Designing a small binder for a fungal prolyl isomerase

Prolyl isomerases help proteins rotate the peptide bond that precedes proline. The site considered here, on a peptidyl-prolyl cis-trans isomerase from Agaricomycetes, mixes aromatic and other greasy side chains with charged residues and exposed backbone. A binder has to cover the nonpolar surface without leaving nearby polar groups stranded, away from both water and a partner.

The target sequence: MATSEIVILETSLGEIKLELYTQHAPKTTANFKELAKRGYYNGVVFHRIIADFMIQGGDPTGTGRGGTSIYGQKFEDEISPELRFTGAGILAMANSGPNTNGSQFFITLAPTPFLDKKHTIFGRVLNGMRVVQRLGSVATDPQDRPKEDVKIHKARVEDLAS

The starting design, a helical minibinder of 66 residues: MSKDFRYFMRLFDRLSERQQKEIQKIAKNSDGKLSEEELEQIANLFSDEFGVSKDFVDLFRKILNI

In silico complex, binder last:
Amino acid sequence: MATSEIVILETSLGEIKLELYTQHAPKTTANFKELAKRGYYNGVVFHRIIADFMIQGGDPTGTGRGGTSIYGQKFEDEISPELRFTGAGILAMANSGPNTNGSQFFITLAPTPFLDKKHTIFGRVLNGMRVVQRLGSVATDPQDRPKEDVKIHKARVEDLAS
Amino acid sequence: MSKDFRYFMRLFDRLSERQQKEIQKIAKNSDGKLSEEELEQIANLFSDEFGVSKDFVDLFRKILNI
């Protein structure tokens, strides 16, 4: 069996270990892994958190309107019929409509079936769901921005050979 | 807010499978924003069961635009 690809987010509230679905979303996982390797996510805030729903980050500008891909432009969705928003801890790409993936991503705090086939699912929380829940519980303003910054201090790639 | 999302899910879960698919289709086909026409379509899906308010429409805009 192939070794799972792992990205670790060292956040203000602890570590989140993410397993990437390279077979289901090869372009999306390659983008996310390479951005992590380049330090693109280092110092990036979770700019939008909606309690019980999801935490969103991955925009180096911190505004929700920024972020680019390693491909230099927005790229296409990778929708797999096998993957649905069935629970908490699902890693998916944020977007502004079909085929507008850049660098922004979110992690779910609950099942979100109304998002099925709208967002590329490209991984899951392998370890650190308690950290995701703590991030999801921070106080936010009326625009769902955390009142006190919580951020990714460092994202790093980890290969786990068997 | 946690109250808003839990309320949204209660409403969504009470819809028929066909109505749920209609909402997913509207959200998928939008250009990242729900138009007033699309929000009216969503409101009409709920009006027979729950009544509709501006706060309800604003909730759907918030939850479906990620």

None of these binders has been made or assayed; all structures and outcomes are computed. Each step edits the parent, meaning the best design so far, and is compared with it. Edits always refer to binder residues.

Step 1. The edits are S2M, F5A and L64M. Binder S2 hydrogen-bonds to the target's D52, F5 rests against its D52, F53 and F114, and L64 touches its F114 and makes a backbone hydrogen bond to K118. Predicted binding is reduced, and the variant has no reliable pose. Removing the F5 ring may leave a gap, though the three edits cannot be separated.

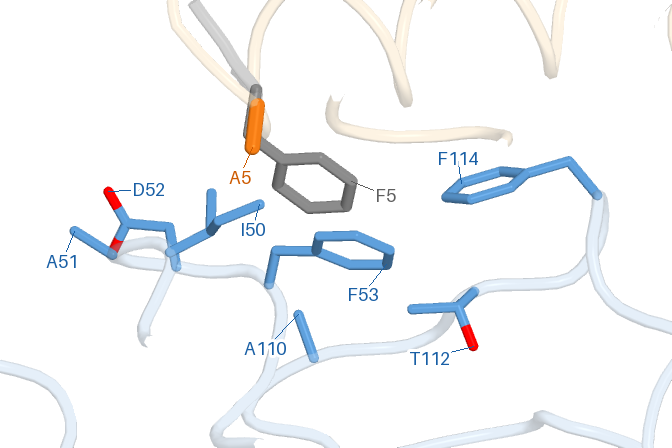
F5A near the target's D52, F53 and F114, with the old side chain gray, the new one orange and target residues blue. The close-ups each come from a single predicted structure, whose polar contacts are dashed; the description keeps to bonds found in a majority of the models.

Step 2. F5A is paired with K62Y. Besides F5's contacts, this involves K62, which lies against the target's I50, forms a salt bridge with D144 and hydrogen-bonds to R48 through its backbone. The variant ranks far worse and cannot be placed with confidence. Tyrosine lacks the charge for that bridge, which may compound the loss of the ring.

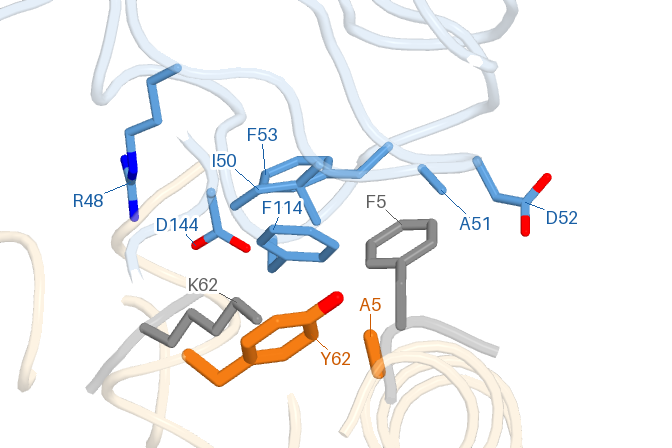
K62Y and F5A, overlaid on the parent's pose, with target R48, F53, F114 and D144.

Step 3. Next come F12Y, N65P and I66M. F12 touches the target's F114, and N65's backbone bonds to R48. The terminal I66 sits in a pocket formed by target F53, M54, A94, F106 and H119, with a backbone hydrogen bond to N95. A much weaker binder is expected, with no dependable pose. Proline restricts the backbone and could misdirect the tail, while methionine may fit the pocket differently.

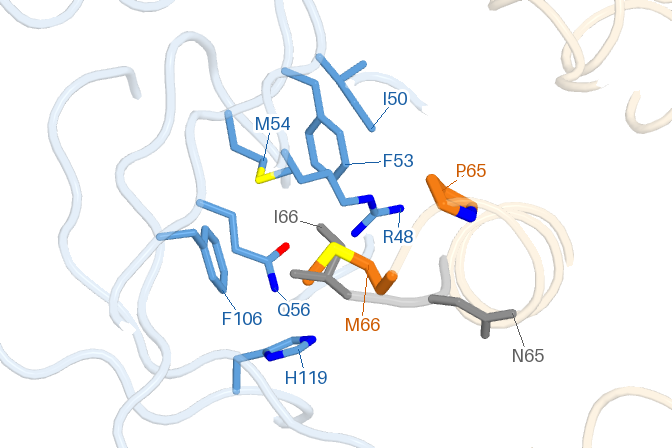
I66M and N65P among target R48, F53, M54, F106 and H119.

Step 4. F8L and A27R change residues that contact the target's F114 and K118, respectively. The design ranks worse, and its placement is uncertain. Leucine offers less flat surface than phenylalanine, and arginine brings bulk and positive charge next to a lysine; either could be costly.

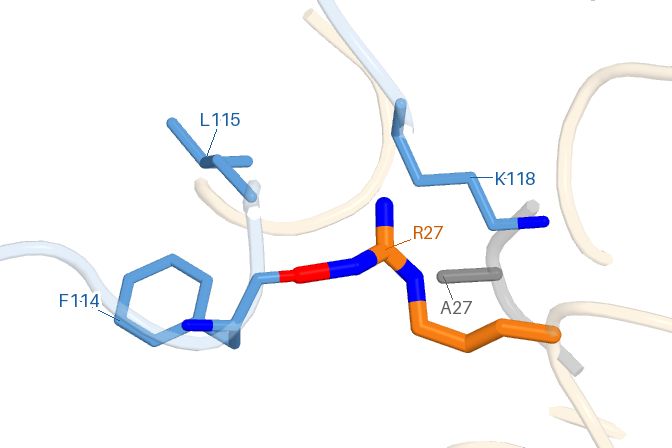
A27R beside target F114, L115 and K118.

Step 5. M9N replaces a first-helix residue that leans on the target's F114, and S30L a loop residue that only grazes G97 and P98. Predicted binding is reduced, with no clear pose to inspect. A short, polar asparagine plausibly covers an aromatic ring less well than methionine does.

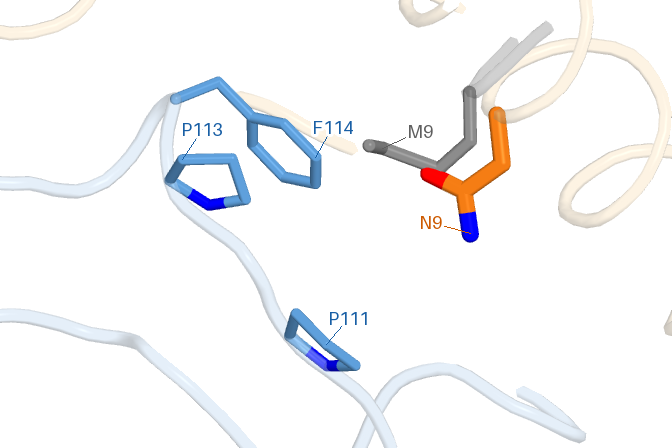
M9N with target P111, P113 and F114.

Step 6. This step combines K28N, D31S and K62R. K28 brushes the target's P98, K117 and K118, D31 brushes S96 and G97, and K62 holds the bridge to D144. Predicted binding is essentially unchanged, so the parent stays. N28 and S31 remain peripheral, while R62 gives up target I50 but keeps the bridge and the bond to R48. Either positive side chain seems able to serve here.

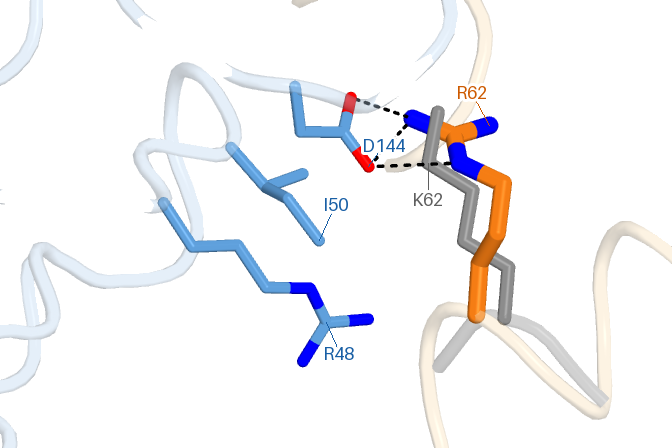
K62R with target R48, I50 and D144.

Step 7. F5Y, Q24R and I66S alter the first-helix ring, the pocket residue and Q24, which touches the target's F114 and hydrogen-bonds to the backbone of P113. The variant ranks far worse and has no trustworthy pose. Serine is small and polar for a greasy pocket, making it a likely contributor.

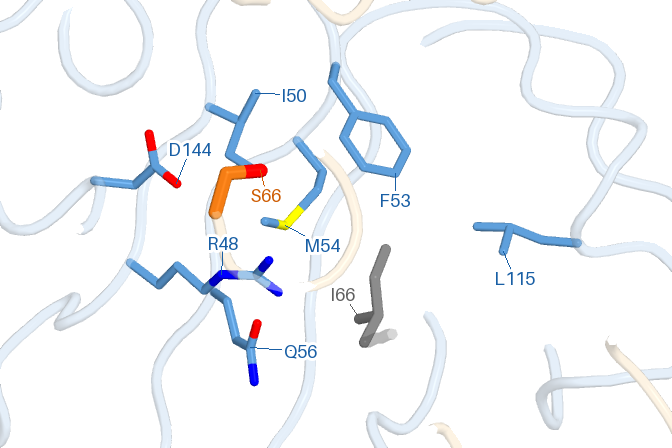
I66S, overlaid on the parent's pose, near target F53, M54, Q56 and L115.

Step 8. M9E changes a contact with the target's F114, and I66V shortens the pocket residue by one carbon. This is expected to be a weaker binder, and its pose is unresolved. A carboxylate against an aromatic face may be unfavorable, but the pairing leaves each edit's effect unknown.

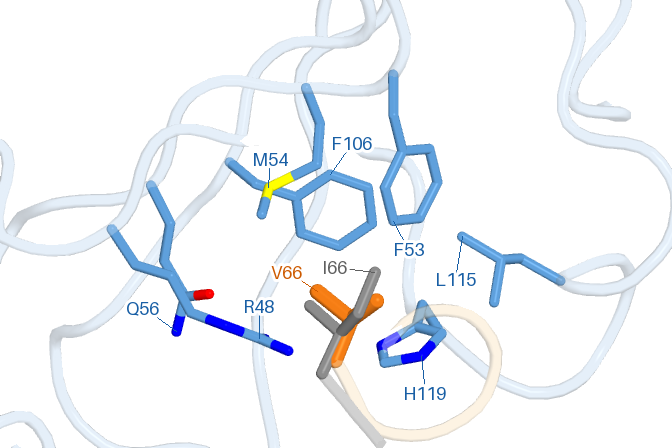
I66V with target F53, M54, F106, L115 and H119.

Step 9. The edits are F5H, F12L and A27M. Both phenylalanines touch the target's F114, and A27 meets K118. Predicted binding is greatly reduced, without a convincing pose. Making one ring more polar and removing another may weaken the cluster around F114, and methionine could crowd the space alanine occupied.

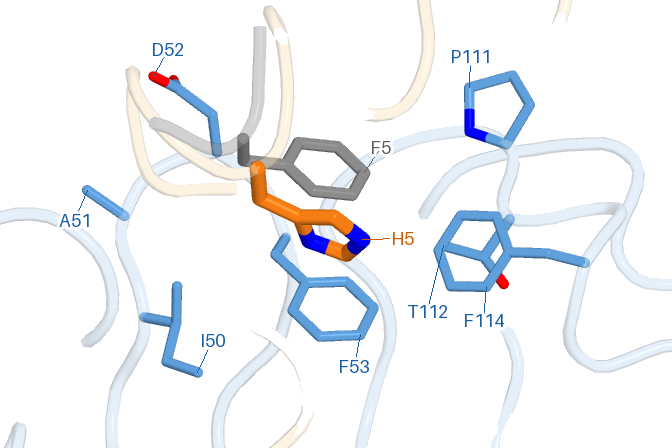
F5H, overlaid on the parent's pose, with target D52, F53, T112 and F114.

Step 10. F5V and Q24N both shorten residues that contact the target's F114, and Q24 also bonds to P113. The result ranks far worse, with no settled placement. Valine lacks the ring's reach and is less comfortable in a helix, while asparagine may fall short of the target's backbone.

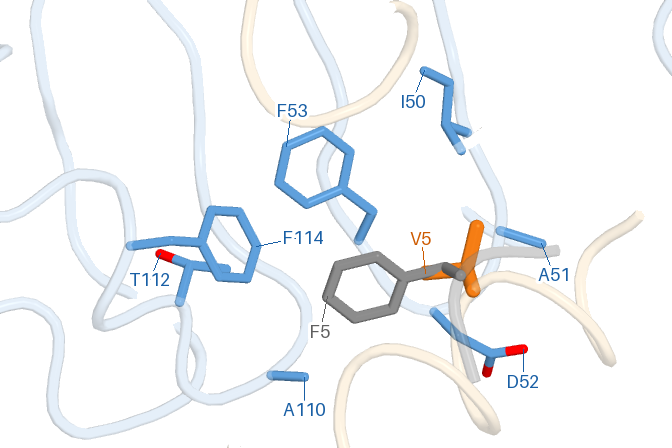
F5V near target D52, F53, A110 and F114.

Step 11. F5S and Q24H revisit those two F114 contacts, joined by K62R at the bridge to target D144. A far weaker binder is predicted, and the pose is unreliable. Since K62R was tolerated in step 6, suspicion falls on the other two edits.

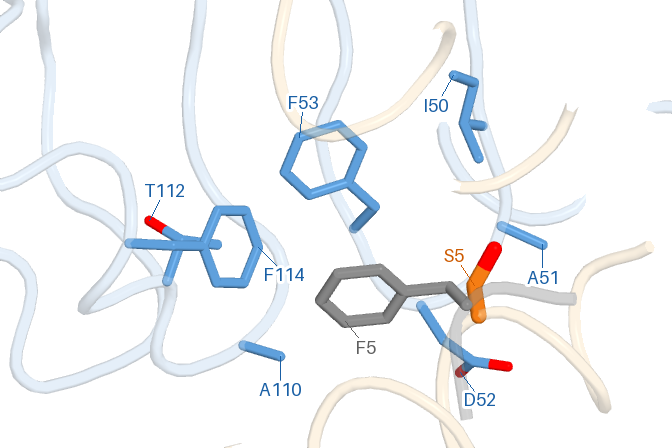
F5S near target D52, F53, T112 and F114.

Step 12. R6K changes a residue that forms a salt bridge with the target's D52, and F12Y adds a hydroxyl to a ring that touches F114. Predicted binding is improved, and this becomes the parent. K6 lies against D52 without the bridge, and Y12 still meets F114. These contacts do not explain the gain, but they suggest that the tail edits were the trouble in step 3.

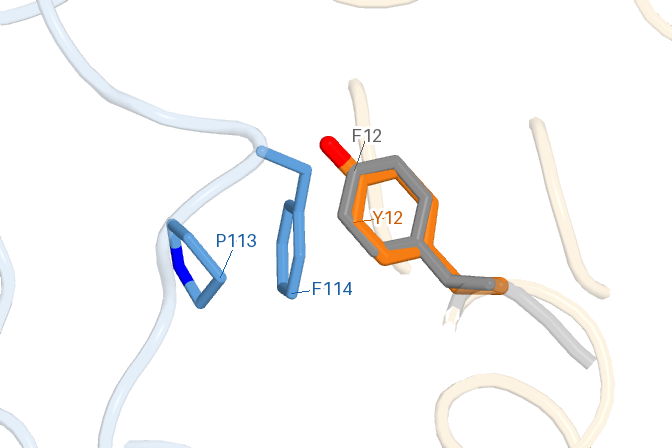
F12Y beside target P113 and F114.

Step 13. Y12L replaces that ring at the target's F114, and I66L moves the branch point of the pocket residue. The variant ranks far worse, and no firm pose emerges. Both sites remain nonpolar, so shape probably matters as well as greasiness.

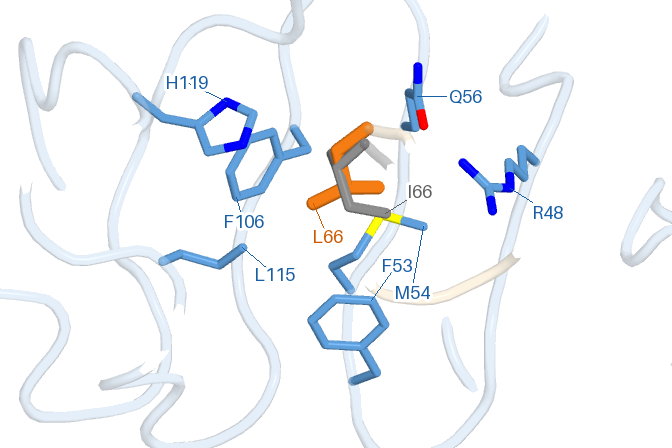
I66L among target F53, M54, F106, L115 and H119.

Step 14. Q24W, G32T and I66Q change the hydrogen-bond partner of target P113, a loop glycine skimming S96 and G97, and the pocket residue. Predicted binding is sharply reduced, with the placement in doubt. Tryptophan may be too bulky, threonine may strain the loop, and glutamine brings a polar amide to a largely nonpolar pocket.

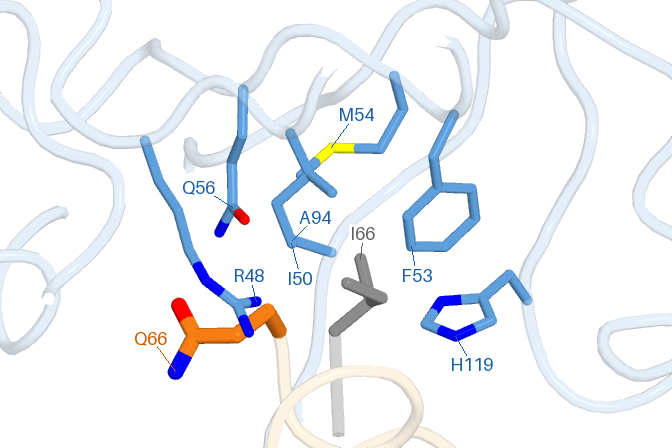
I66Q, overlaid on the parent's pose, with target F53, M54, A94 and H119.

Step 15. K28R changes a residue now resting on the target's K117, and I66V again trims the pocket residue. The design is expected to be a stronger binder and takes over as parent. R28 reaches both K117 and K118. V66 loses target M54 and A94, gains L115, and keeps F53, F106, H119 and the bond to N95. Broader contact at 28 or a better seated tail could account for the gain. Valine's acceptance here points toward M9E as the problem in step 8, though the parents differ.

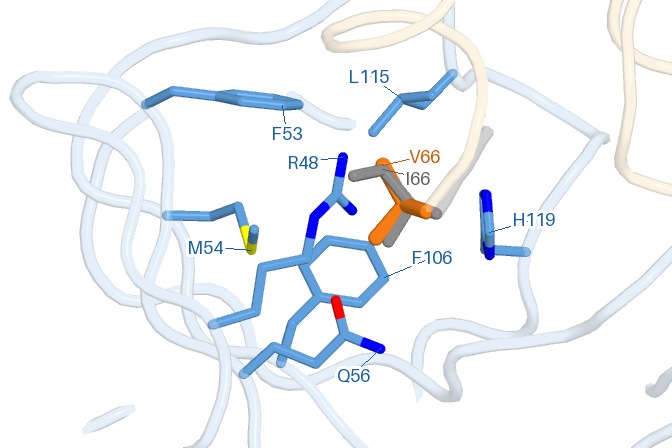
I66V with target F53, F106, L115 and H119.

Step 16. R28Y and V66L edit the same pair, which touch the target's two lysines and its pocket. This variant ranks far worse. Y28 keeps only K117, while L66 picks up M54 but loses H119. As leucine also featured in step 13, the pocket may prefer side chains that branch close to the backbone, as valine and isoleucine do.

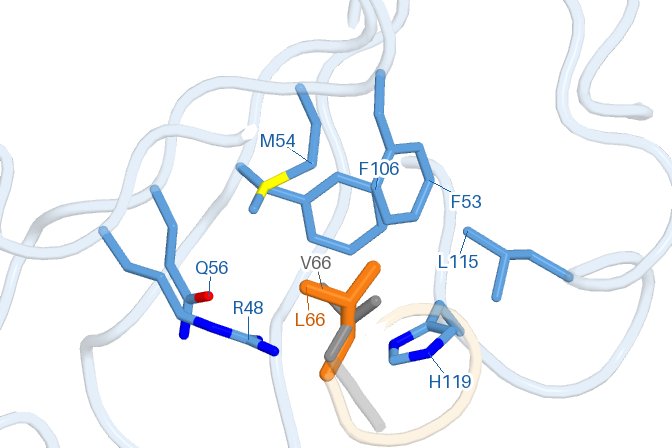
V66L among target F53, M54, F106, L115 and H119.

Step 17. K3R changes a residue with no lasting target contact, and Y12S one that touches the target's F114. Predicted binding is greatly reduced, and no secure pose is found. Because the first edit is conservative and makes little obvious difference to the interface, losing the ring at 12 is the likelier cause.

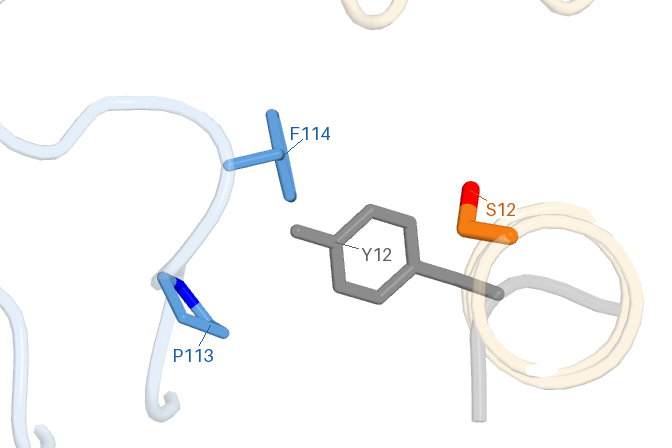
Y12S beside target P113 and F114.

Step 18. The edits are Q24K, I63L and L64M. All three old residues touch the target's F114; Q24 also bonds to P113, I63 meets F53, and L64's backbone bonds to K118. The variant ranks better and becomes the parent. K24 lies along P113 and F114, trading the hydrogen bond for a salt bridge to D116. L63 adds target I50, while M64 leaves F114 but keeps its backbone bond. The new charge pair and wider packing are plausible reasons, though neither is isolated.

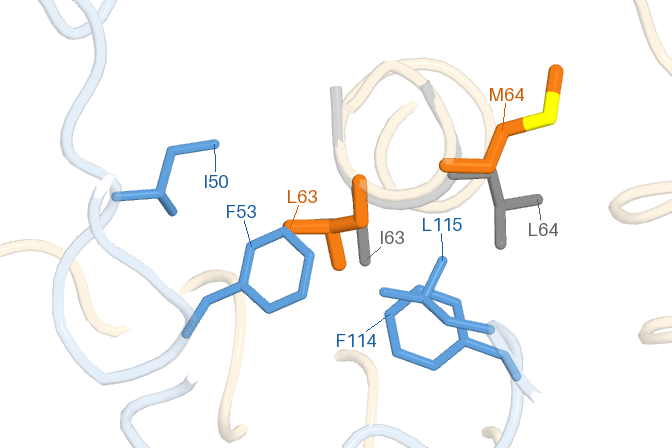
I63L and L64M with target I50, F53, F114 and L115.

That design is the best overall. It carries R6K, F12Y, Q24K, K28R, I63L, L64M and I66V, has a confidently modelled interface, and ranks far better than the start.

The final sequence: MSKDFKYFMRLYDRLSERQQKEIKKIARNSDGKLSEEELEQIANLFSDEFGVSKDFVDLFRKLMNV

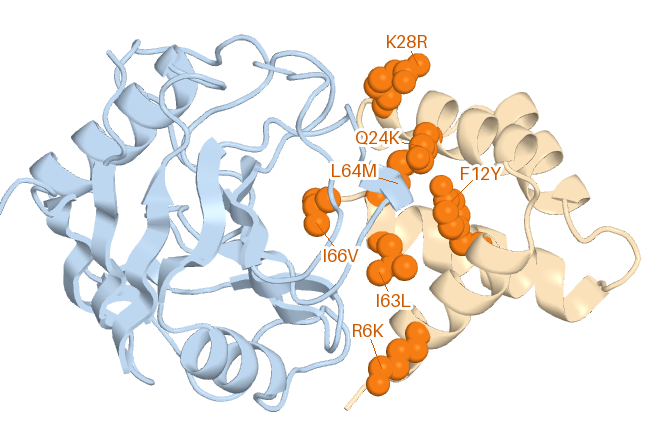
The final complex, with the target pale blue, the binder pale orange and side chains that differ from the start as orange spheres.

The predictions favor a binder that surrounds the target's F114 with nonpolar surface: aromatic rings at binder positions 5, 8 and 12, methionine at 9 and leucine at 63. They also favor a tail whose backbone hydrogen-bonds to target R48, K118 and N95, ending in valine or isoleucine at 66 against F53, F106 and H119. At the edges, lysine at 24 pairs with target D116, lysine or arginine at 62 pairs with D144, and arginine at 28 lies against K117.

The changes to avoid are replacing F5, removing the rings at 8 or 12, putting polar residues at 9 or 66, using leucine or methionine at 66, enlarging A27, introducing proline at 65 and dropping the charge at 62. Every variant with one of these ranked worse, but each also carried other edits, so these preferences remain inferences.